Target, the HutD protein from Alphaproteobacteria: MHDPGLICERLDPLGYRRAPWKNGGGVTVDIAAGFREGARAGDWDGLVWRFGRTRIERPGPFSDLAGFDRSLSVIAGKGLVLKPAEAPPINVREPFRPVCFPGEWRIESELESGSVGVLNLMTDRRLAHGEVRFLRDRQEMLLEAEIVIVYAPSGAAGFALGGETMALGDDEALRINGRKPVPIRHERGKLAIACVTLILPGLSDGSQSHKRQS

Starting minibinder: MSEEELEELKELFQEIKDVFDDQFDRFEDKFEDKMEELKKLLNDSGSSDEDIIEIIEEIFEDFVDFVERFLSYVFNKIASFIEKVFKRKKKKKQ

Computed backbone of the complex, before any changes:
Amino acid sequence: MHDPGLICERLDPLGYRRAPWKNGGGVTVDIAAGFREGARAGDWDGLVWRFGRTRIERPGPFSDLAGFDRSLSVIAGKGLVLKPAEAPPINVREPFRPVCFPGEWRIESELESGSVGVLNLMTDRRLAHGEVRFLRDRQEMLLEAEIVIVYAPSGAAGFALGGETMALGDDEALRINGRKPVPIRHERGKLAIACVTLILPGLSDGSQSHKRQS
Amino acid sequence: MSEEELEELKELFQEIKDVFDDQFDRFEDKFEDKMEELKKLLNDSGSSDEDIIEIIEEIFEDFVDFVERFLSYVFNKIASFIEKVFKRKKKKKQ
């Protein structure tokens, strides 16, 4: 395989994978996910990262996602409060503002007023680091991560990628794979940037224990 | 048409409903936001009729966008299912 520069793929919202909750309390929509080499798509044991949105219809507990770190942002509704057993409550009333926490936290949610749409990035902390940012007011950033998802979380959005003007309709996404740094600048609308930086074989955080390497 | 294919047809329409519900919920979120904006404008003595009309037009545009995208999806899904059924019938005739 050649060493590709920058590979861009538009993702169609109507093709996202949808998983309604068995209890009827909400729906999870997978926008994109990455798996370890050799794993089948949808195989939870091989999951490295997952980017999606969830509509929360009722207050209740979050699933235990041991081994993953989470970035959560409100993108619709009046917001919620996360009540972890391990820490003080986290106020997520302001939309488009990421909060981060370990997937192992036992969290009860409390809705402010009605259902809430949230954007989630989950990363296996042994294999990847994840970050979500929202750009506005013509802010610019340099995309350096191996996987980047540019997403329109509420209405159409516009941006410049490497100087080229581009647009996304509501709920549309652009997946960018590659190693070449590229600037992105917000131009209009609500724009989310999910970045996943992979931990390569042989590169480890010196603070991690041997039990996290398997 | 086999019993397996009838079950697949049921699953197809459940998927179509799930997409409709999800995409309609997104329209409703935008609608609620614009209804709040409209309510504020109607309570503001300085608001123009043109500002009010623009918000109303945006609501209709959002709805039309939802309908157009959903109908295209439905047509594509039904066509793909029918194509799959015809291919299976050809293979069984061997």
């Amino acid at each position: 395989m050649h060493d590709p520069g920058l590979i861009c793929e538009r993702l169609d919202p109507l093709g996202y994978r949808r998983a309604p909750w068995k209890n009827g309390g909400g729906v999870t929509v997978d926008i994109a996910a990455g798996f370890r080499e050799g794993a089948r798509a949808g195989d939870w044991d091989g999951l490295v990262w997952r980017f999606g949105r969830t509509r929360i219809e009722r207050p209740g507990p979050f699933s235990d996602l041991a081994g993953f770190d989470r970035s959560l942002s409100v993108i619709a509704g009046k917001g919620l409060v996360l009540k972890p057993a391990e820490a003080p409550p986290i106020n997520v009333r302001e939309p488009f503002r990421p909060v981060c926490f370990p997937g192992e936290w036992r969290i009860e949610s409390e809705l402010e007023s009605g259902s809430v749409g949230v954007l989630n990035l989950m990363t296996d902390r042994r294999l990847a680091h994840g970050e979500v940012r929202f750009l506005r007011d013509r802010q610019e950033m340099l995309l350096e991560a191996e996987i980047v998802i540019v997403y329109a979380p509420s209405g159409a959005a516009g941006f410049a990628l490497g100087g080229e003007t581009m647009a996304l309709g509501d709920d549309e996404a652009l997946r960018i794979n590659g190693r070449k740094p590229v600037p992105i600048r917000h131009e209009r609308g609500k724009l989310a940037i999910a970045c996943v930086t992979l931990i390569l074989p042989g590169l480890s955080d010196g603070s991690q224990s041997h039990k996290r390497q398997s | 048409m086999s019993e397996e294919e009838l079950e697949e047809l049921k699953e197809l329409f459940q998927e179509i409903k799930d997409v409709f519900d999800d995409q309609f919920d997104r329209f409703e979120d935008k609608f609620e936001d614009k209804m709040e904006e409209l309510k504020k404008l109607l309570n503001d003595s300085g608001s123009s009729d043109e500002d009010i009309i623009e918000i109303i037009e945006e609501i209709f545009e959002d709805f039309v966008d939802f309908v157009e995208r959903f109908l295209s999806y439905v047509f594509n899904k039904i066509a793909s299912f029918i194509e799959k059924v015809f291919k299976r019938k050809k293979k069984k005739k061997q």

All structures and binding outcomes described here are computed predictions, not measurements.

The first candidate mutates binder Asp25 to Ser, and predicted affinity is about the same as for the starting design, the initial reference. Asp25, on helix 1, forms a salt bridge with target Arg55 but also lies near the like-charged target Glu57. Serine still rests against Arg55, so the lost attraction and the relieved repulsion may cancel. The mutation is not kept.

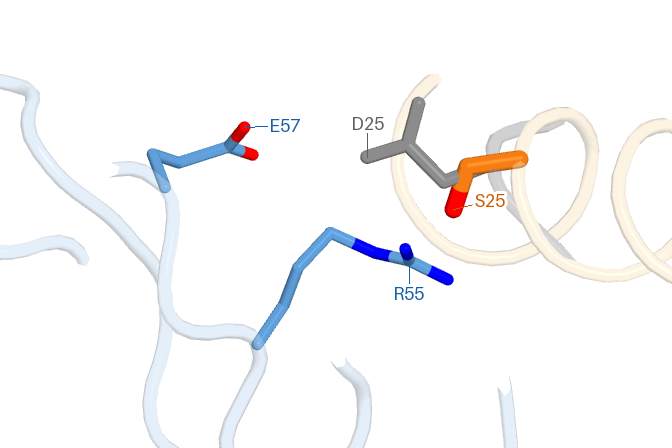
Asp25 to Ser beside target Arg55 and Glu57, with the old side chain gray, the new one orange and target residues blue. Throughout, dashed lines are the polar contacts of just the one model drawn; only those that persist from model to model count as bonds in the text.

With Asp29 to Glu, predicted affinity decreases. Both acids reach from helix 1 to pair with target Arg55, but the longer glutamate loses the packing against target Ala76. Fit therefore seems to matter here as well as charge.

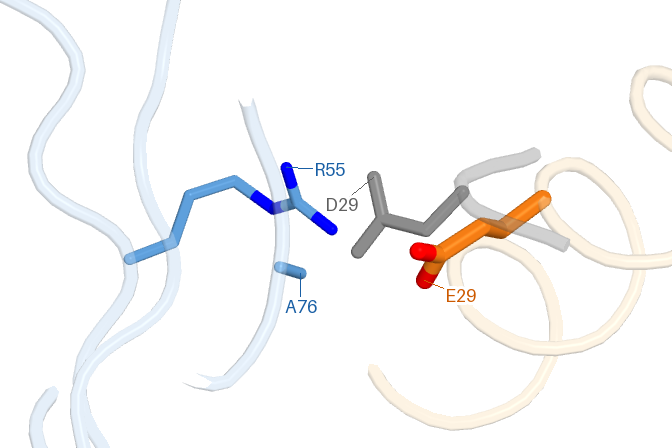
Asp29 to Glu, with target Arg55 and Ala76.

Mutating Arg26 to Met makes predicted binding far weaker. This helix 1 arginine forms salt bridges with target Asp170 and Asp171, hydrogen-bonds to the backbone of target Pro153, and lies against target Arg53 despite their shared charge. Methionine cannot supply those polar interactions, which may explain why the candidate has no reliably modelled binding position.

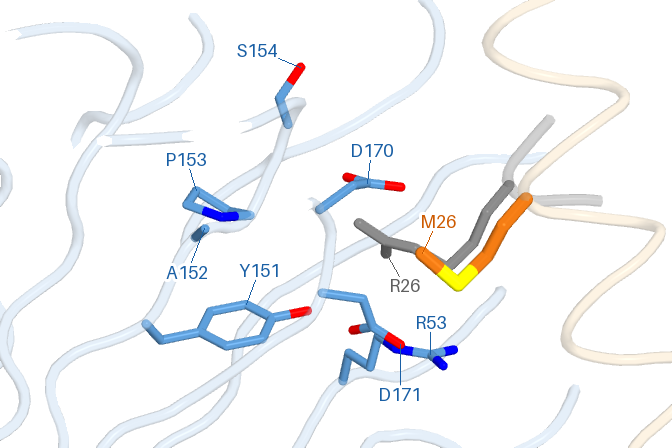
Arg26 to Met, with target Arg53, Pro153, Asp170 and Asp171.

The next candidate combines Asp18 to Glu, Arg26 to Asn, Asp29 to Asn and Glu36 to Pro, and predicted affinity falls sharply. Its placement on the target is uncertain. The side chains that paired with target Asp170, Asp171, Arg55 and Lys78 are gone, and proline may distort helix 1, but these effects cannot be separated.

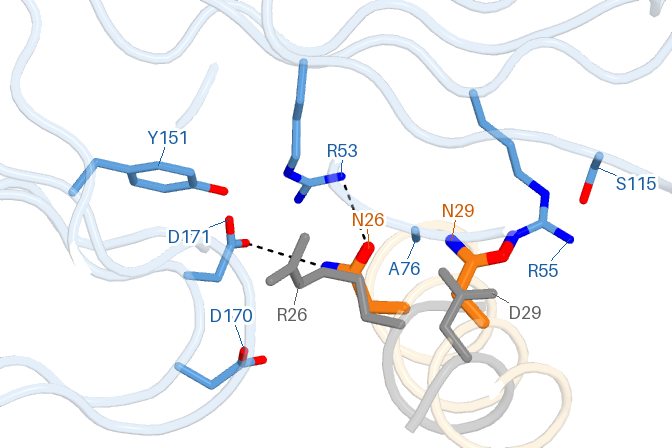
Arg26 to Asn and Asp29 to Asn, with target Arg55, Ala76, Asp170 and Asp171.

With Asp18 to Ile, predicted affinity rises. The aspartate, on helix 1, only grazes target Arg18, whereas isoleucine packs against both that residue and target Pro20. A branched hydrocarbon plausibly suits the proline ring and the nonpolar stem of the arginine. This candidate becomes the reference.

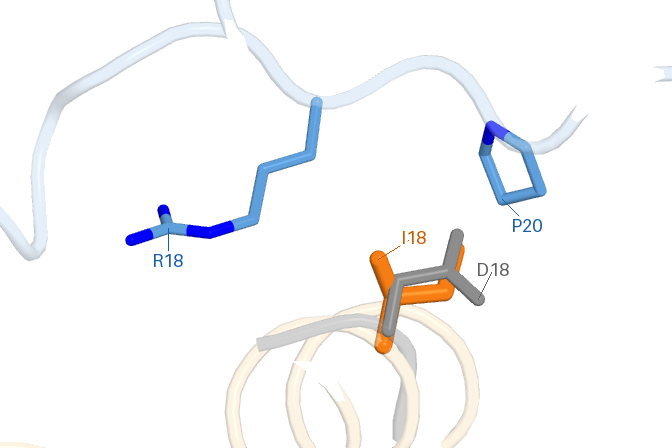
Asp18 to Ile, with target Arg18 and Pro20.

A candidate carrying Arg26 to Ser is predicted to bind far more weakly than the new reference. Serine makes only marginal contact with target Asp170, and the salt bridges and the hydrogen bond to target Pro153 disappear. Since the longer methionine also fares badly, the site appears to need arginine's charged, hydrogen-bonding tip as well as its reach.

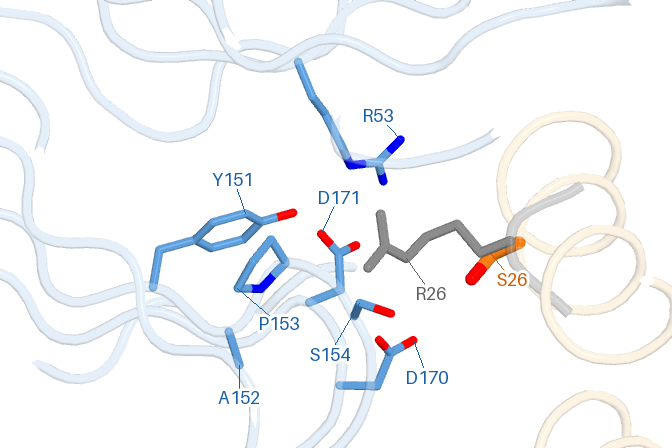
Arg26 to Ser, with target Pro153, Asp170 and Asp171.

When Gln23 to Glu, Asp25 to Tyr, Lys30 to Gln and Tyr73 to Phe are made together, predicted affinity decreases. Glu23 gains a salt bridge to target Arg18 but sits near the like-charged target Asp171, and Gln30 replaces a salt bridge to target Asp170 with a hydrogen bond. Tyr25 and, on helix 2, Phe73 preserve packing against target Arg55 and Leu14, respectively. Elsewhere, binder Val19 loses contact with Arg18, and binder Asp29 its bridge to Arg55. No single mutation can be blamed.

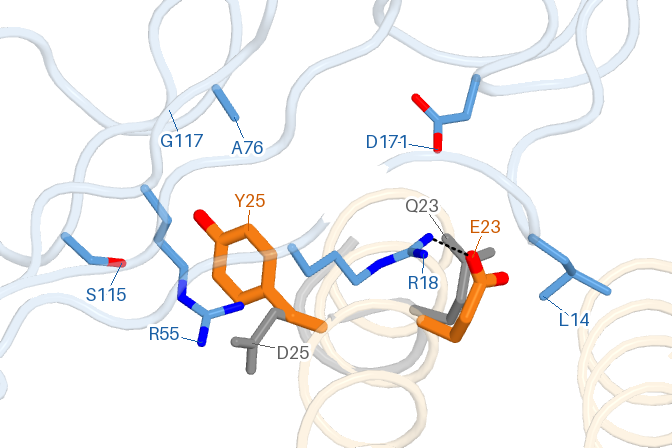
Asp25 to Tyr and Gln23 to Glu, with target Leu14, Arg18, Arg55 and Asp171.

The combination of Gln23 to Phe, Asp25 to Gln, Asp29 to Tyr and Arg69 to Asn is a poorer predicted binder. Phe23 and Gln25 keep the packing against target Leu14 and Arg55. Tyr29 lies against target Ala76, Gly77 and Ser115, and hydrogen-bonds to Ser115 and the target backbone at Gly117. These gains may not repay the loss of the salt bridges to Arg55 and of the hydrogen bond from Arg69, on helix 2, to the backbone of target Asp170.

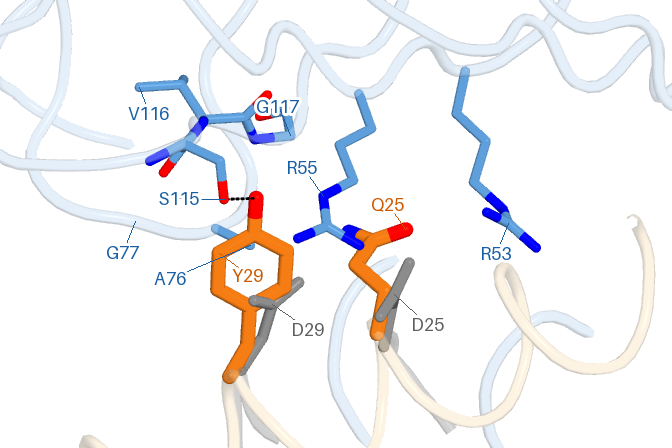
Asp29 to Tyr and Asp25 to Gln, with target Arg55, Ala76, Ser115 and Gly117.

Lys10 to Glu leaves predicted affinity essentially unchanged. Neither side chain at this helix 1 position makes steady contact with the target, which probably explains why reversing the charge matters little. The reference stands.

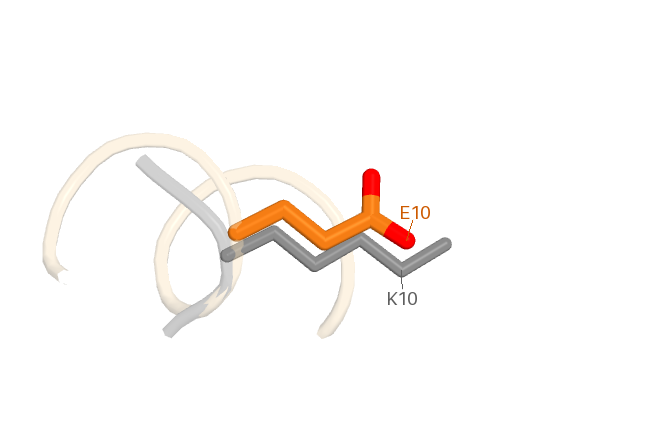
Lys10 to Glu, with no target residue close enough to draw.

With Lys87 to Glu, the candidate is predicted to bind about as tightly as the reference. This helix 2 position has no lasting partner on the target with either charge, and the mutation is not retained.

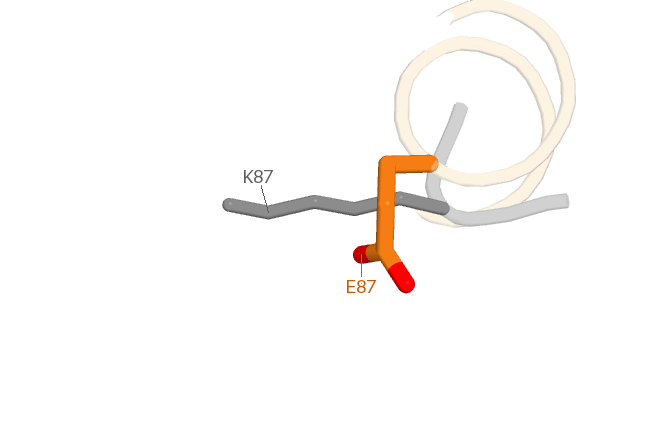
Lys87 to Glu, with no target residue in drawing range.

Val19 to Gln, Asp22 to Ser, Glu36 to His and Arg69 to Val together give a far poorer predicted binder. The original residues provide packing against target Arg18, salt bridges to target Arg18, Arg53 and Lys78, and a hydrogen bond to the target backbone at Asp170. No dependable complex emerges for the candidate, so the contribution of each mutation is unresolved.

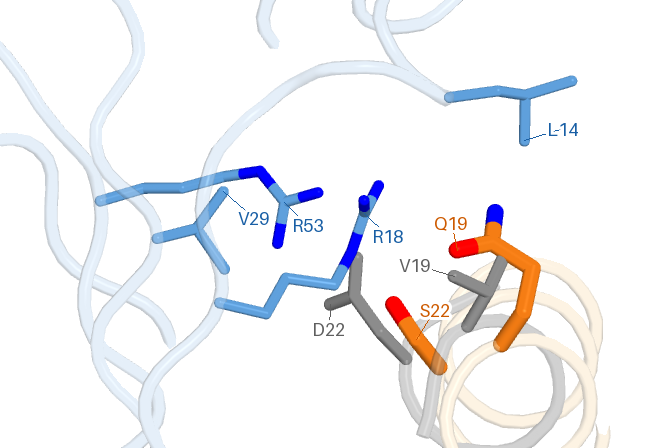
Asp22 to Ser and Val19 to Gln, overlaid on the reference pose, with target Leu14, Arg18, Val29 and Arg53.

Mutating Lys89 to Arg has no appreciable effect on predicted binding. The exchange preserves a positive charge on helix 2, and neither residue engages the target consistently. The reference keeps its lysine.

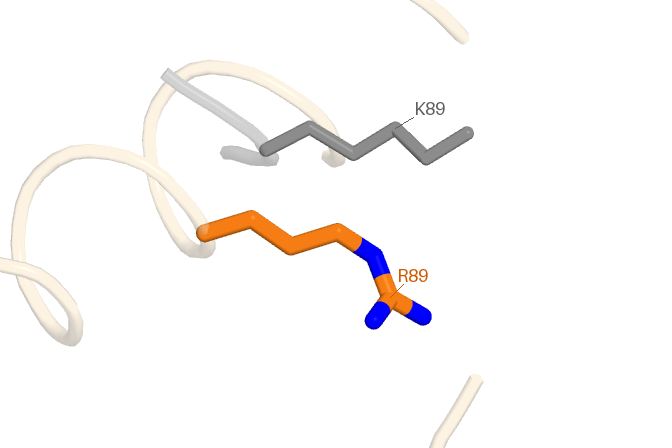
Lys89 to Arg, with no target residue near enough to show.

After Glu36 to Ile, predicted affinity stays about level. The glutamate's salt bridge to target Lys78 is lost, and isoleucine finds no stable contact in its place. That bridge thus appears dispensable, as ion pairs exposed to water often are. The reference is unchanged.

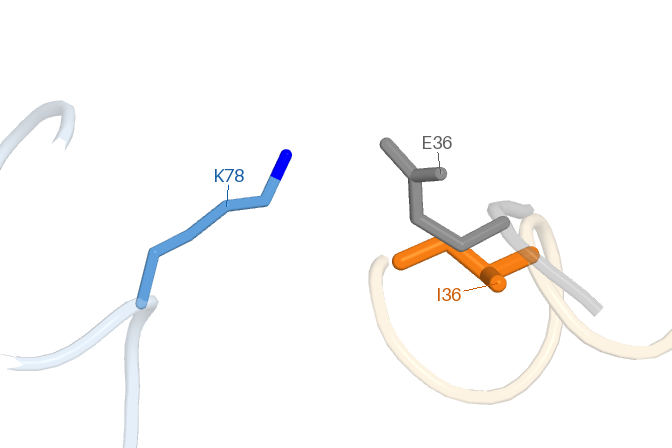
Glu36 to Ile, with target Lys78.

For the candidate with Val19 to Glu, Gln23 to Leu, Arg26 to Glu and Arg69 to Gln, predicted binding is much weaker. It cannot be placed on the target with confidence. In the reference arrangement, Glu26 would face target Asp170 and Asp171, turning attraction into repulsion. This is consistent with the other losses of Arg26, although the accompanying mutations may contribute.

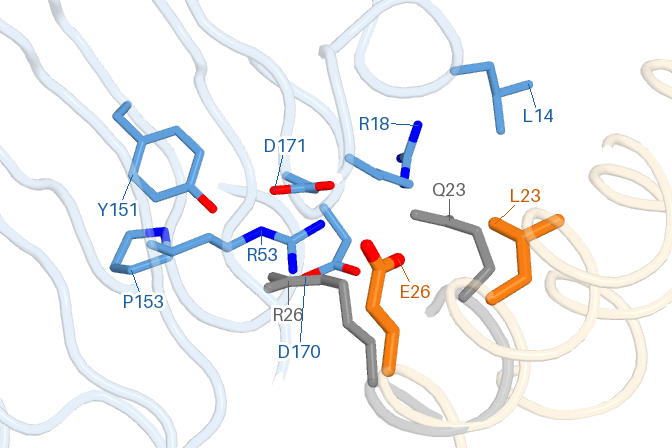
Arg26 to Glu and Gln23 to Leu, overlaid on the reference pose, with target Leu14, Asp170 and Asp171.

With Asp22 to Trp, predicted affinity falls steeply. The aspartate, on helix 1, packs against target Arg18 and forms salt bridges with both it and target Arg53. A bulky, neutral ring cannot balance those charges and may crowd the site, though the modelled complex is too uncertain to show its contacts.

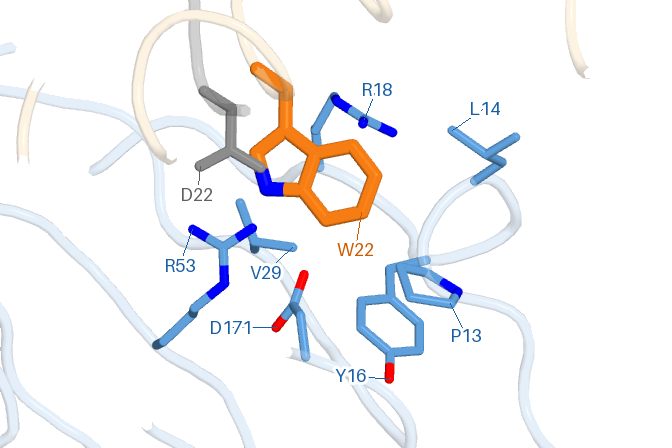
Asp22 to Trp, with target Arg18, Val29, Arg53 and Asp171.

A candidate combining Ile18 to His, Asp22 to Glu, Arg26 to Val and Tyr73 to Lys is predicted to bind far more weakly. No trustworthy binding geometry results. Removing Arg26 could suffice, judging by the single mutations there, but the candidate also lengthens the acid at position 22 and replaces residues that pack against target Pro20 and Leu14.

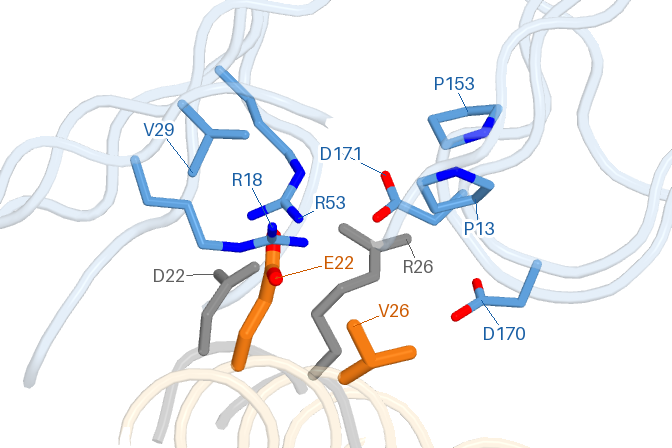
Arg26 to Val and Asp22 to Glu, overlaid on the reference pose, with target Arg18, Arg53, Asp170 and Asp171.

When Leu6 to Lys, Asp25 to Gln, Glu28 to Leu and Lys77 to Glu are made together, predicted affinity increases. Gln25 still packs against target Arg55, giving up the salt bridge but also the like-charge pairing with target Glu57. Positions 6 and 28 on helix 1 and 77 on helix 2 have no persistent target contact before or after. Serine at position 25 makes the same trade without benefit, so the contacts do not explain the gain, and no one mutation can be credited. All four enter the reference.

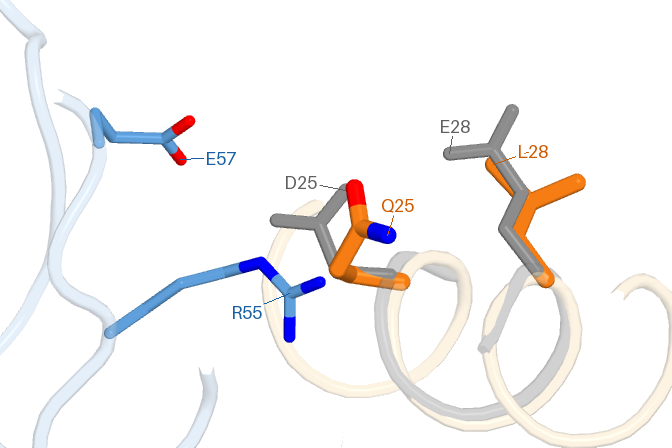
Asp25 to Gln and Glu28 to Leu, with target Arg55 and Glu57.

Mutating Asp29 to Asn makes predicted binding far weaker than that of the updated reference. Asparagine is nearly the same size and stays against target Ala76, but it loses the salt bridge to target Arg55. The charge appears important, perhaps especially now that position 25 no longer offers that arginine an acid.

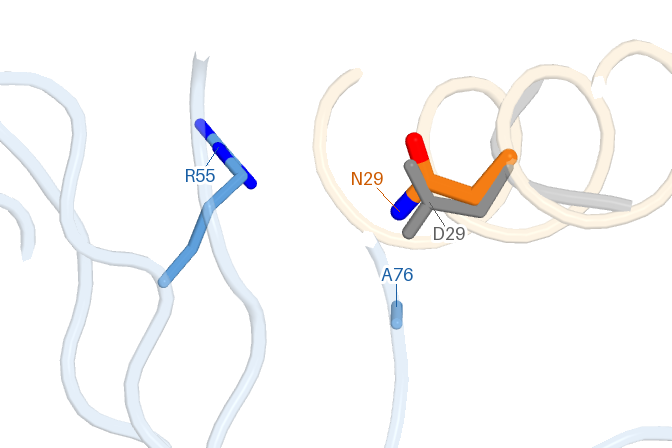
Asp29 to Asn, with target Arg55 and Ala76.

The best design overall carries Leu6 to Lys, Asp18 to Ile, Asp25 to Gln, Glu28 to Leu and Lys77 to Glu. It is predicted to bind far more tightly than the starting design, and its interface is modelled with confidence.

Final sequence: MSEEEKEELKELFQEIKIVFDDQFQRFLDKFEDKMEELKKLLNDSGSSDEDIIEIIEEIFEDFVDFVERFLSYVFNEIASFIEKVFKRKKKKKQ

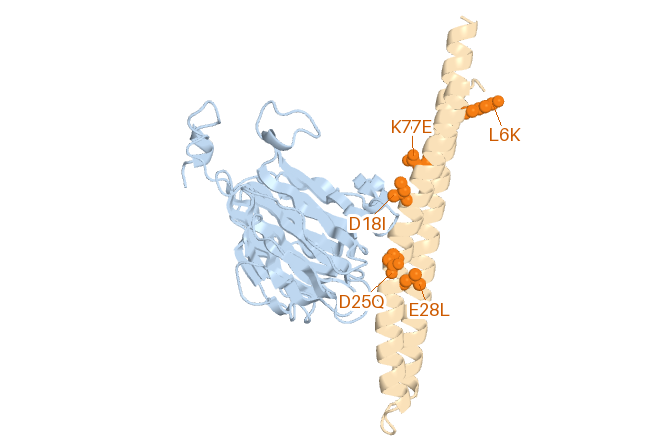
The whole final complex, with the target pale blue, the binder pale orange and side chains that differ from the start as orange spheres.

Against HutD, the predictions favor a helix that presents alternating charges along one face: Asp22 for target Arg18 and Arg53, Arg26 for target Asp170, Asp171 and the Pro153 backbone, and Asp29 for target Arg55 and Ala76. They also favor a hydrophobic residue such as isoleucine at binder position 18, against target Arg18 and Pro20, and they accept a neutral polar residue at position 25.

Supporting contacts in the final model, none tested by a single mutation, join binder Val19 to target Arg18, binder Gln23 to target Leu14 and Asp171, and binder Lys30 to target Asp170. From helix 2, Tyr73 rests against target Leu14, and Arg69 engages target Asp170 and Glu172. Binder positions 10, 36, 87 and 89 tolerate the mutations tried. The changes to avoid, according to the predictions, are replacing Arg26, putting a bulky neutral residue at position 22, and lengthening or neutralizing Asp29.